The target is bacterial acyl carrier protein.

Target sequence: MDSIFNKVRSIVAEQLGVDEEEITPNTSFEDLNADSLDIVELIMALEEEFDIEIPDEDAEKLTTVGAAVEYIREHIK

Starting nanobody, numbered sequentially along the chain: QVQLQESGGGLVQAGGSLRLSCTTSGFTDGIILVSWFRQAPGEEREFVGAIFVRDGSTDYADSVKGRFTISRDNAKNTFYLQMNSLKTEDTAVYYCAALAPLEDPHGEPYSYWGQGTQVTVSS

Co-folded model of the target and the binder:
């Protein structure tokens, strides 16, 4: 079963240069030392992987891995 | 006002089973997911697994895959951690945590934690 969480975890690990084992649904991007450029690039990578658009106002609320997963789940087919 | 309470911890022999409960209340704006973590003395808190509330999907740490299962009682706002084939290495205080909006439905996601329940696995 290919879960949205697993895909997001893999993308976050790659973009931020951390081990996937460090990432839980409760993990915030700030805990992984992401700066503002890192977050912009992460949002773009998620948009591309899942073929969605994430407006800036929504992106501001995607501060944790679990929140990002839930948002993606609500906006893809 | 929001509250999480773990229960079901105790002493069990290796190879045995135990079911933990996480009872939630006060989450009027909904819960995104419930996670289980554990912490042995002198160690960092370790992720065990999680369940996403909307679709019931789960994810587990490799150390517990195939042995632990997370489920939900829809009627009672209770989440369970079923632990099978227990090992002495599973000895820890187990915490449940809820990811939910902070203070209002539009607040940023925030982790709310229970107080923990002790699980001791003897050889």
């Amino acid at each position: 079963m290919d879960s949205i969480f697993n895909k997001v975890r893999s993308i976050v690990a790659e973009q931020l240069g951390v081990d996937e084992e460090e990432i839980t649904p409760n993990t915030s991007f700030e805990d992984l030392n992401a700066d503002s450029l890192d977050i912009v690039e992460l949002i773009m990578a998620l948009e591309e992987e899942f073929d969605i658009e994430i407006p800036d106002e929504d992106a501001e609320k995607l501060t944790t891995v679990g929140a990002a997963v839930e948002y993606i789940r609500e906006h893809i087919k | 006002q929001v509250q999480l309470q773990e229960s079901g911890g105790g002493l069990v022999q290796a190879g045995g089973s135990l079911r933990l409960s996480c009872t939630t209340s006060g989450f009027t704006d909904g819960i995104i997911l419930v996670s289980w973590f554990r912490q042995a003395p002198g160690e960092e808190r370790e992720f065990v697994g999680a369940i996403f509330v909307r679709d019931g999907s789960t994810d587990y740490a490799d150390s517990v895959k195939g042995r632990f299962t997370i489920s939900r009682d829809n009627a009672k706002n209770t989440f369970y951690l079923q632990m099978n084939s227990l090992k002495t290495e599973d000895t820890a205080v187990y915490y449940c945590a809820a990811l939910a909006p902070l203070e209002d439905p539009h607040g940023e996601p925030y982790s709310y934690w229970g107080q923990g329940t002790q699980v001791t696995v003897s050889s």

All structures and effects on binding described here were computed rather than measured.

## Design 1: Arg54→Gln + Pro101→Arg

Binder Arg54, in CDR2, lay against target Glu70, Arg73 and Glu74, forming a salt bridge to Glu70, while Pro101 in CDR3 had no steady contact. The variant showed a gain in predicted affinity and became the parent. Gln54 only grazed the target, Arg101 took over the salt bridge, and binder Glu108 met target Thr63. The acidic helix residue may have been easier to reach from CDR3, although the two mutations were not separated here.

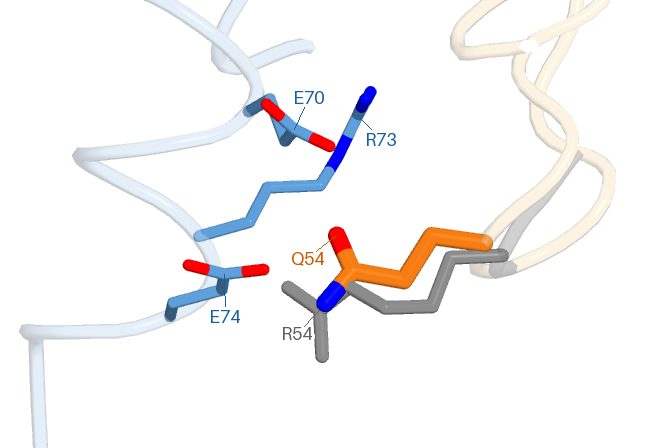
Arg54→Gln beside target Glu70, Arg73 and Glu74, with the old side chain gray, the new one orange and target residues blue. Dashes in these pictures mark polar contacts in a single prediction; only those that persist from model to model count as bonds in the text.

## Design 2: Asp55→Trp + His106→Trp

Asp55 in CDR2 formed a salt bridge with target Arg73, and His106 in CDR3 brushed target Lys61. With two tryptophans, the binder was predicted to hold the target far less firmly, and the parent was kept. The complex could not be modelled reliably. Either the lost charge pair or the added bulk could have been responsible.

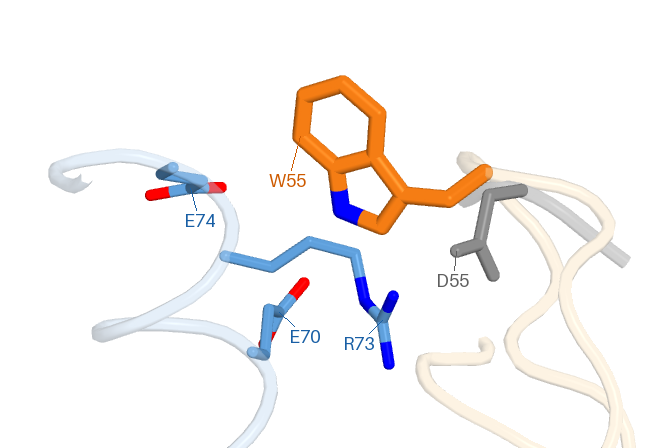
Asp55→Trp beside target Glu70, Arg73 and Glu74.

## Design 3: Arg101→Asn

The parent's Arg101 paired with target Glu70. The asparagine variant underperformed the parent in the prediction and was set aside. Asn101 found no lasting partner, suggesting that a short, neutral amide lacked the reach and charge to engage the glutamate.

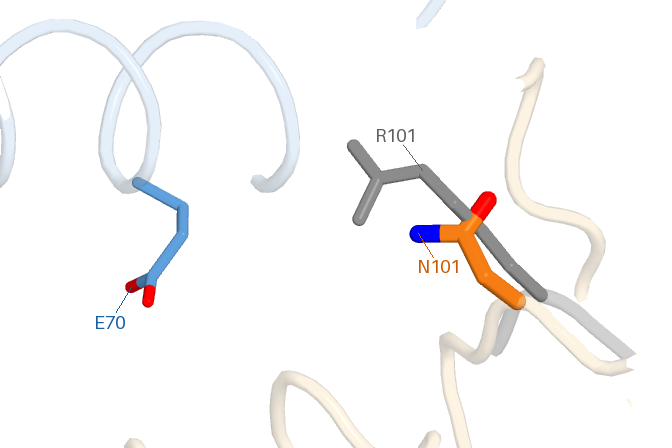
Arg101→Asn beside target Glu70.

## Design 4: Leu33→Ala

Leu33 in CDR1 rested on Pro25, in a target loop. After truncation, the binder was expected to bind more readily, and the mutation was carried forward. Ala33 still touched the proline, and new hydrogen bonds joined binder Asp59, the Ala98 backbone and Glu108 to target Asn6, Asn26 and Thr63, respectively. The smaller side chain probably let the surrounding surfaces settle together.

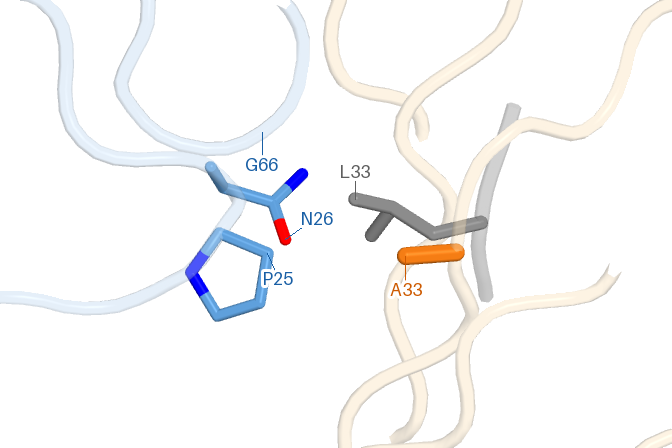
Leu33→Ala beside target Pro25, Asn26 and Gly66.

## Design 5: His106→Pro

His106 in CDR3 made only glancing contact with target Lys61. Predicted affinity was about level with that of the parent, which was retained. Pro106 had no steady contact, and binder Pro109 left target Ala67, so neither of the old contacts seemed to contribute much.

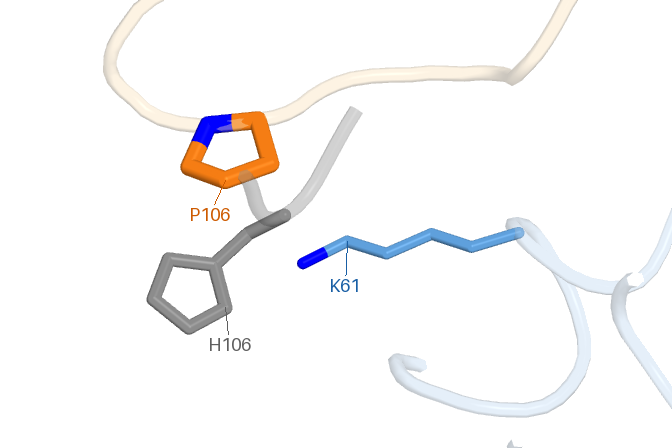
His106→Pro beside target Lys61.

## Design 6: Ala50→Arg

Ala50 in CDR2 set its methyl group against target Pro25. With arginine there, the modelled binder held the target much less firmly and was dropped. No dependable binding arrangement emerged. A long, charged side chain probably could not fit the small nonpolar space beside the proline.

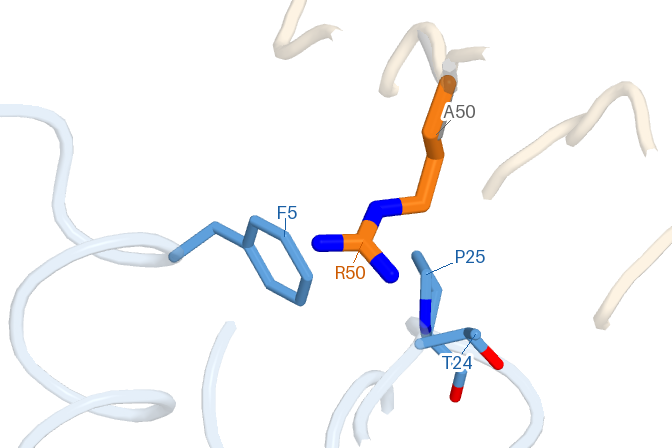
Ala50→Arg, laid onto the parent's pose, near target Phe5, Thr24 and Pro25.

## Design 7: Arg101→Lys + His106→Trp

In CDR3, Arg101 bridged to target Glu70 and His106 skimmed target Lys61. The double mutant fell far below the parent in predicted binding and was discarded. Lys101 only grazed target Glu70 and Glu74, and Trp106 had no stable partner. Hydrogen bonds from binder Asp59 and Ala98 disappeared, while binder Asp62 approached the like-charged target Glu21. These changes suggested a less favorable orientation, which could not be assigned to either mutation alone.

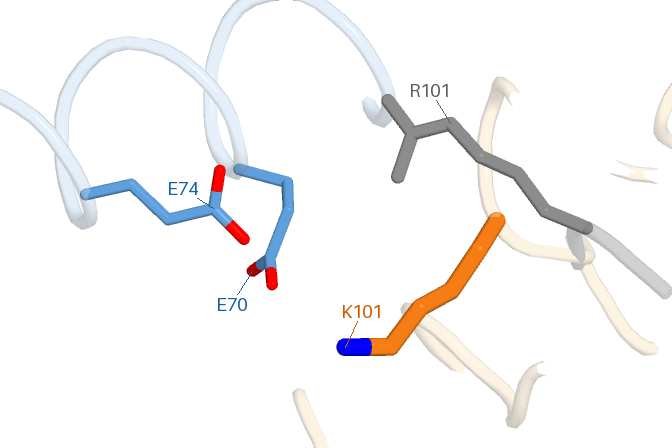
Arg101→Lys near target Glu70 and Glu74, with the parent laid onto the new pose.

## Design 8: Ala50→Ile

Binder Ala50, in contact with target Pro25, was next exchanged for a branched hydrophobic residue. The binder was predicted to bind far less readily, so alanine stayed. Its position on the target became uncertain. Because isoleucine fared poorly without adding a charge, size was the likeliest problem shared with arginine.

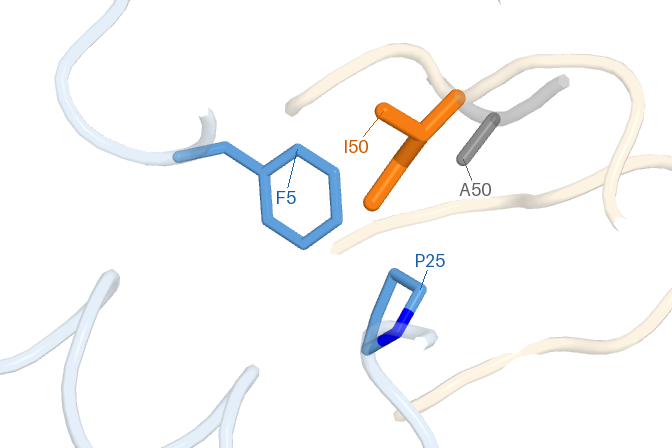
Ala50→Ile beside target Phe5 and Pro25.

## Design 9: Asp55→Gln

Asp55 in CDR2 lay against target Arg73 and paired with its charge. The mutation raised predicted affinity, giving a new parent. Gln55 kept the contact without the salt bridge. Binder Phe52 and Ser57 both reached target Asp2, the serine through a hydrogen bond, while Phe52 left target Gly66 and binder Gln54 left target Arg73. Removing a negative charge may have helped CDR2 approach the aspartate at the target's N terminus.

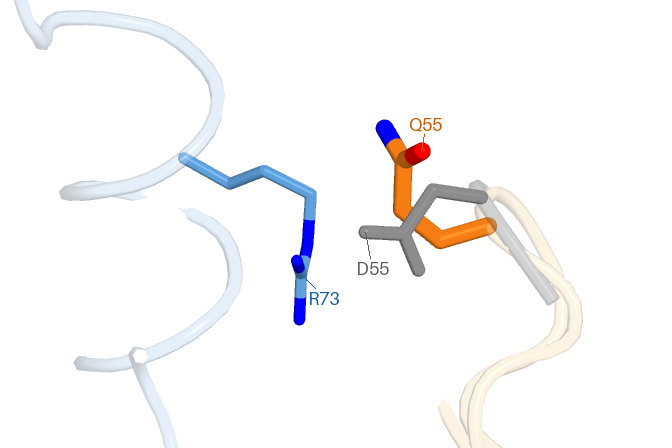
Asp55→Gln beside target Arg73.

## Design 10: Ser57→Arg + Leu99→Phe

Ser57 in CDR2 hydrogen-bonded to target Asp2, and Leu99 in CDR3 covered target Thr64 and Gly66. With both enlarged, the binder's computed hold on the target was far weaker, and the parent stood. No trustworthy model of the complex was obtained. Crowding at either site was plausible, but this pair could not distinguish them.

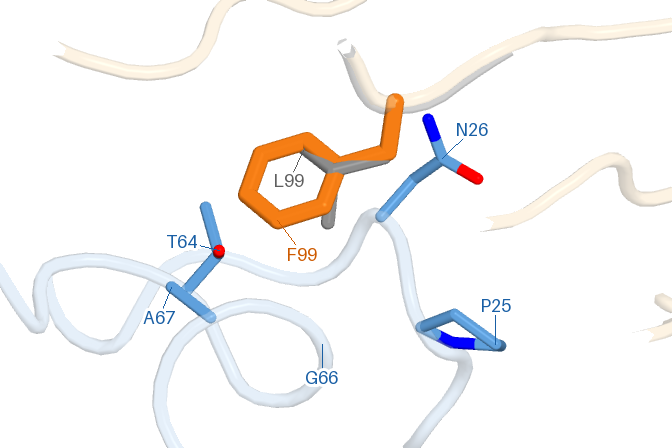
Leu99→Phe, laid onto the parent's pose, near target Pro25, Asn26, Thr64 and Gly66.

## Design 11: Gln54→Arg + Ser111→Ile

Gln54 in CDR2 scarcely reached target Glu74, whereas Ser111 in CDR3 hydrogen-bonded to target Asn26. The variant was predicted to underperform the parent by a wide margin and was not kept. It could not be placed with confidence. Isoleucine lacks the hydroxyl needed for the serine's bond, a likely cost, although the restored arginine may also have contributed.

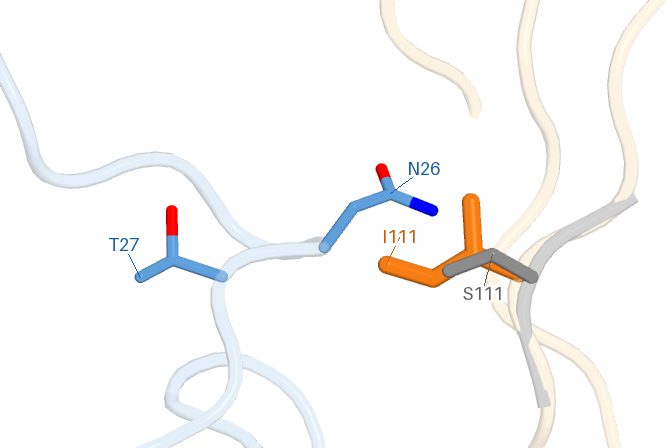
Ser111→Ile, laid onto the parent's pose, near target Asn26 and Thr27.

## Design 12: Ser57→Tyr

Binder Ser57 sat against target Asp2 and hydrogen-bonded to it. With tyrosine, the binder was expected to bind much less readily, and serine was retained. Tyr57 touched target Ser3, Phe5 and Arg73 and bonded to the Phe5 backbone. However, contacts with target Asp2 were lost, as was the bond from binder Ser35 to target Asn26. The ring apparently made its own contacts at the expense of more useful ones.

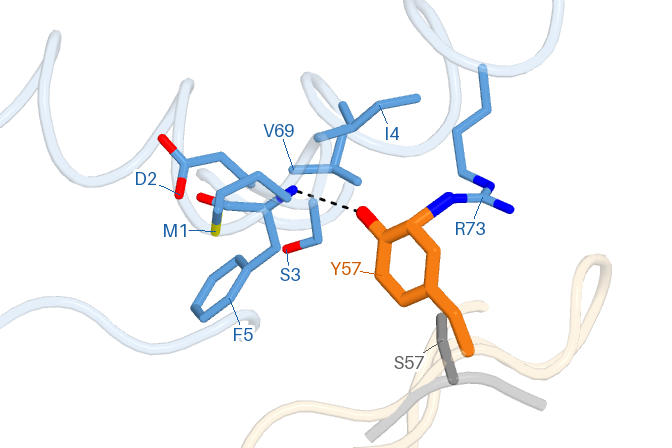
Ser57→Tyr among target Asp2, Ser3, Phe5 and Arg73.

## Design 13: Pro109→Ala

Pro109 in CDR3 leaned on target Ala67. The variant gained predicted affinity and became the parent. Ala109 touched the target only lightly, but binder Ile32 now met target Ala67 and binder Phe52 met target Glu70. The salt bridge from binder Arg101 was lost, along with backbone hydrogen bonds to target Asp2 and Lys61. Releasing the proline's constraint may have allowed packing that outweighed these losses.

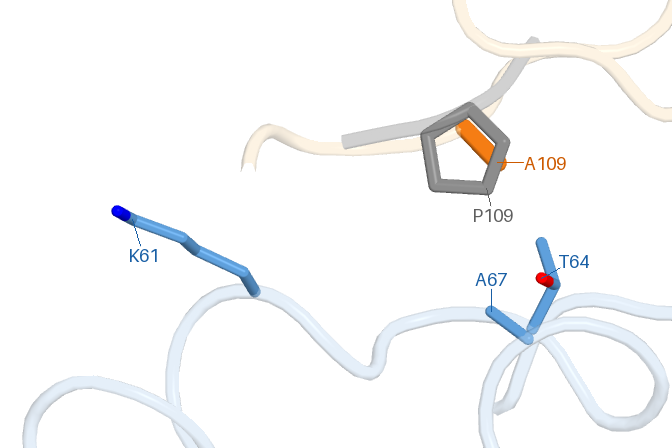
Pro109→Ala beside target Lys61, Thr64 and Ala67.

## Design 14: Ser111→Glu

Binder Ser111 made a hydrogen bond to target Asn26. With glutamate, the binder was predicted to grip the target far less firmly, and the mutation was rejected. The modelling gave no convincing complex. This site probably needed a small polar group and could not accommodate a longer, charged one.

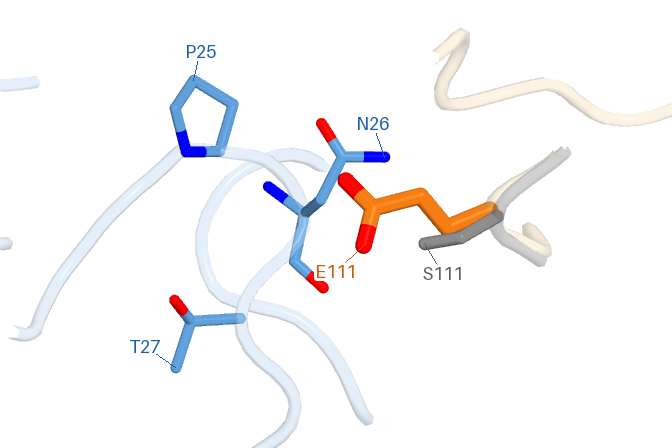
Ser111→Glu, laid onto the parent's pose, near target Pro25, Asn26 and Thr27.

## Design 15: Ala109→Thr

Ala109 in CDR3 lay just within reach of target Thr63, Thr64 and Ala67. The threonine variant trailed the parent in computed binding, so alanine remained. Thr109 gained a hydrogen bond to target Thr64, and binder Leu99 reached target Asn26. Yet binder Glu108 lost its bond to target Thr63, and the packing gained in Design 13 vanished. The new bond seemed too little to pay for that rearrangement.

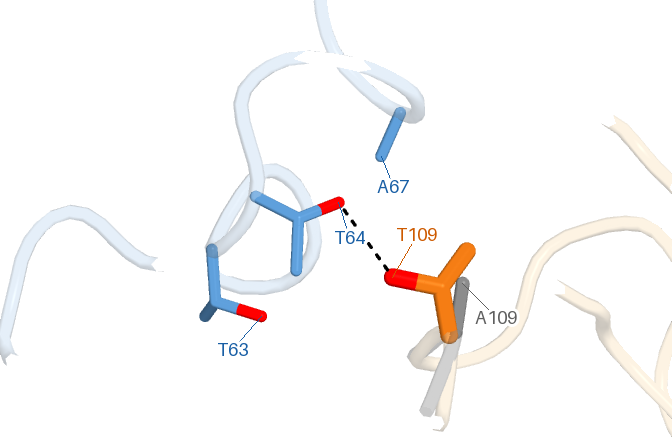
Ala109→Thr beside target Thr63, Thr64 and Ala67.

## Design 16: Thr58→Gln + Ala98→Leu

Thr58 in CDR2 and Ala98 in CDR3 made backbone hydrogen bonds to target Met1 and Asn26, respectively. The mutated binder was expected to bind less readily and was not carried forward. Leu98 kept its bond, but Gln58 lost steady contact, and binder Ile32 and Phe52 gave up some packing. Either side chain may have shifted the fit, despite new contacts to target Lys61 and Arg73.

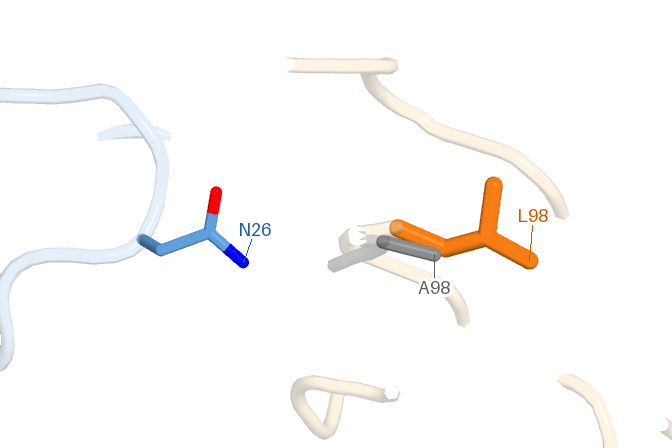
Ala98→Leu beside target Asn26.

## Design 17: Phe52→Arg

Phe52 in CDR2 was surrounded by target Asp2, Phe5, Pro25, Val69 and Glu70. The mutation brought a large loss of predicted affinity, leaving the parent in place. The variant had no well-defined binding mode. Although acidic residues bordered the site, its hydrophobic center probably suited an aromatic ring much better than a charged group.

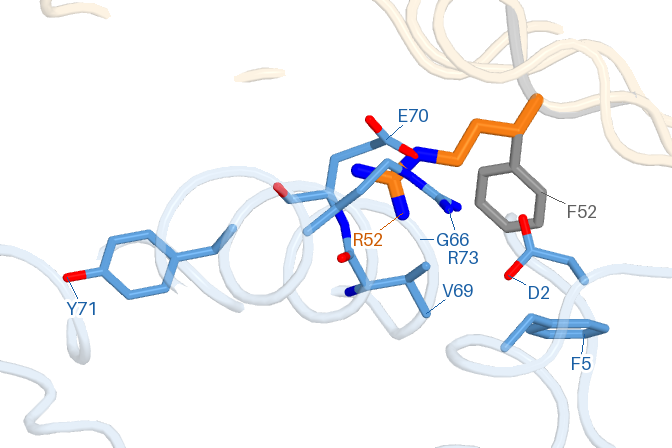
Phe52→Arg, laid onto the parent's pose, near target Asp2, Phe5, Val69 and Glu70.

## Design 18: Leu99→Tyr

Leu99 in CDR3 lay over target Thr64 and Gly66. With tyrosine, the binder's predicted hold was much weaker, and leucine was kept. The new contacts could not be established reliably. Glycine allows close approach to the target backbone, where a larger, rigid ring may not have fitted, a reading also consistent with Design 10.

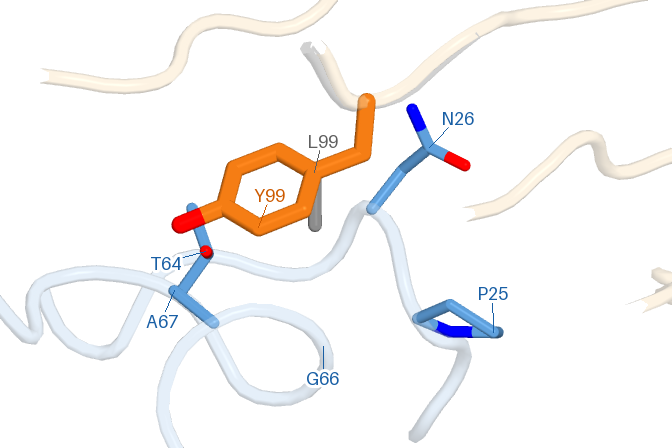
Leu99→Tyr, laid onto the parent's pose, near target Pro25, Asn26, Thr64 and Gly66.

## Design 19: Ser57→Arg

Binder Ser57, the hydrogen-bond partner of target Asp2, was this time changed to arginine alone. The variant greatly underperformed the parent in the prediction and was set aside. Arg57 merely brushed target Glu22, binder Phe52 left target Asp2 and Glu70, and binder Thr58 lost its bond to target Met1. As with tyrosine, bulk probably disturbed the fit, even though the charge complemented the aspartate.

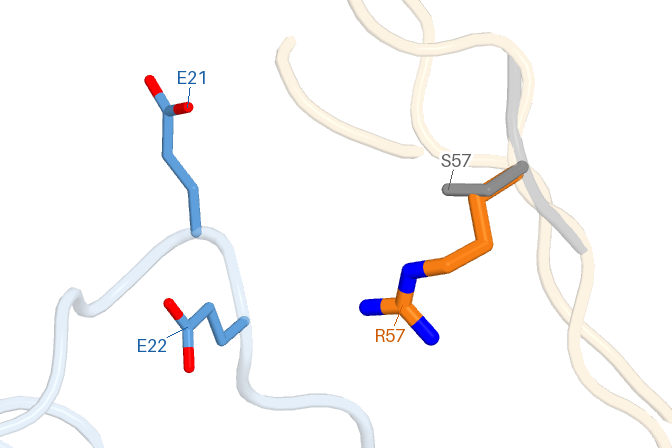
Ser57→Arg near target Glu21 and Glu22, with the parent laid onto the new pose.

## What the predictions favored

Design 13 was the best overall, with far stronger predicted binding than the start. It carried Leu33→Ala + Arg54→Gln + Asp55→Gln + Pro101→Arg + Pro109→Ala, and its interface was modelled with confidence.

Final sequence: QVQLQESGGGLVQAGGSLRLSCTTSGFTDGIIAVSWFRQAPGEEREFVGAIFVQQGSTDYADSVKGRFTISRDNAKNTFYLQMNSLKTEDTAVYYCAALARLEDPHGEAYSYWGQGTQVTVSS

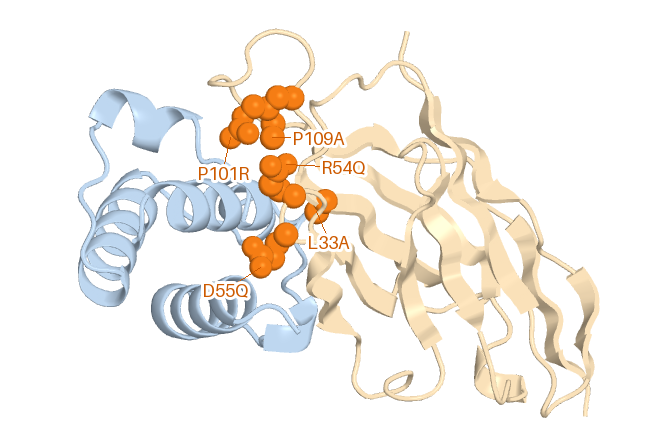
The final complex, with the target pale blue, the binder pale orange and side chains that differ from the start as orange spheres.

The predictions favored a close nonpolar fit around target Pro25, supplied by small binder residues at 33 and 50, framework Phe47, and an aromatic Phe52 that also reached target Phe5 and Val69. Aliphatic Leu99 of the binder suited target Thr64 and Gly66, and alanine did better than proline or threonine at binder position 109.

Short polar side chains surrounded this core. Binder Ser35 and Ser111 bonded to target Asn26, Ser57 to target Asp2, and Asp59 to target Asn6 and Arg9. Salt bridges depended on context: neutral glutamine surpassed aspartate at binder position 55, and Arg101 surpassed asparagine, although its bridge was absent from the final complex.

The changes to avoid were added bulk at binder positions 50, 57, 99 and 111, and a charged replacement for Phe52. A mutation's own new contacts were a poor guide to predicted affinity, which tended instead to follow the fit of the surrounding interface.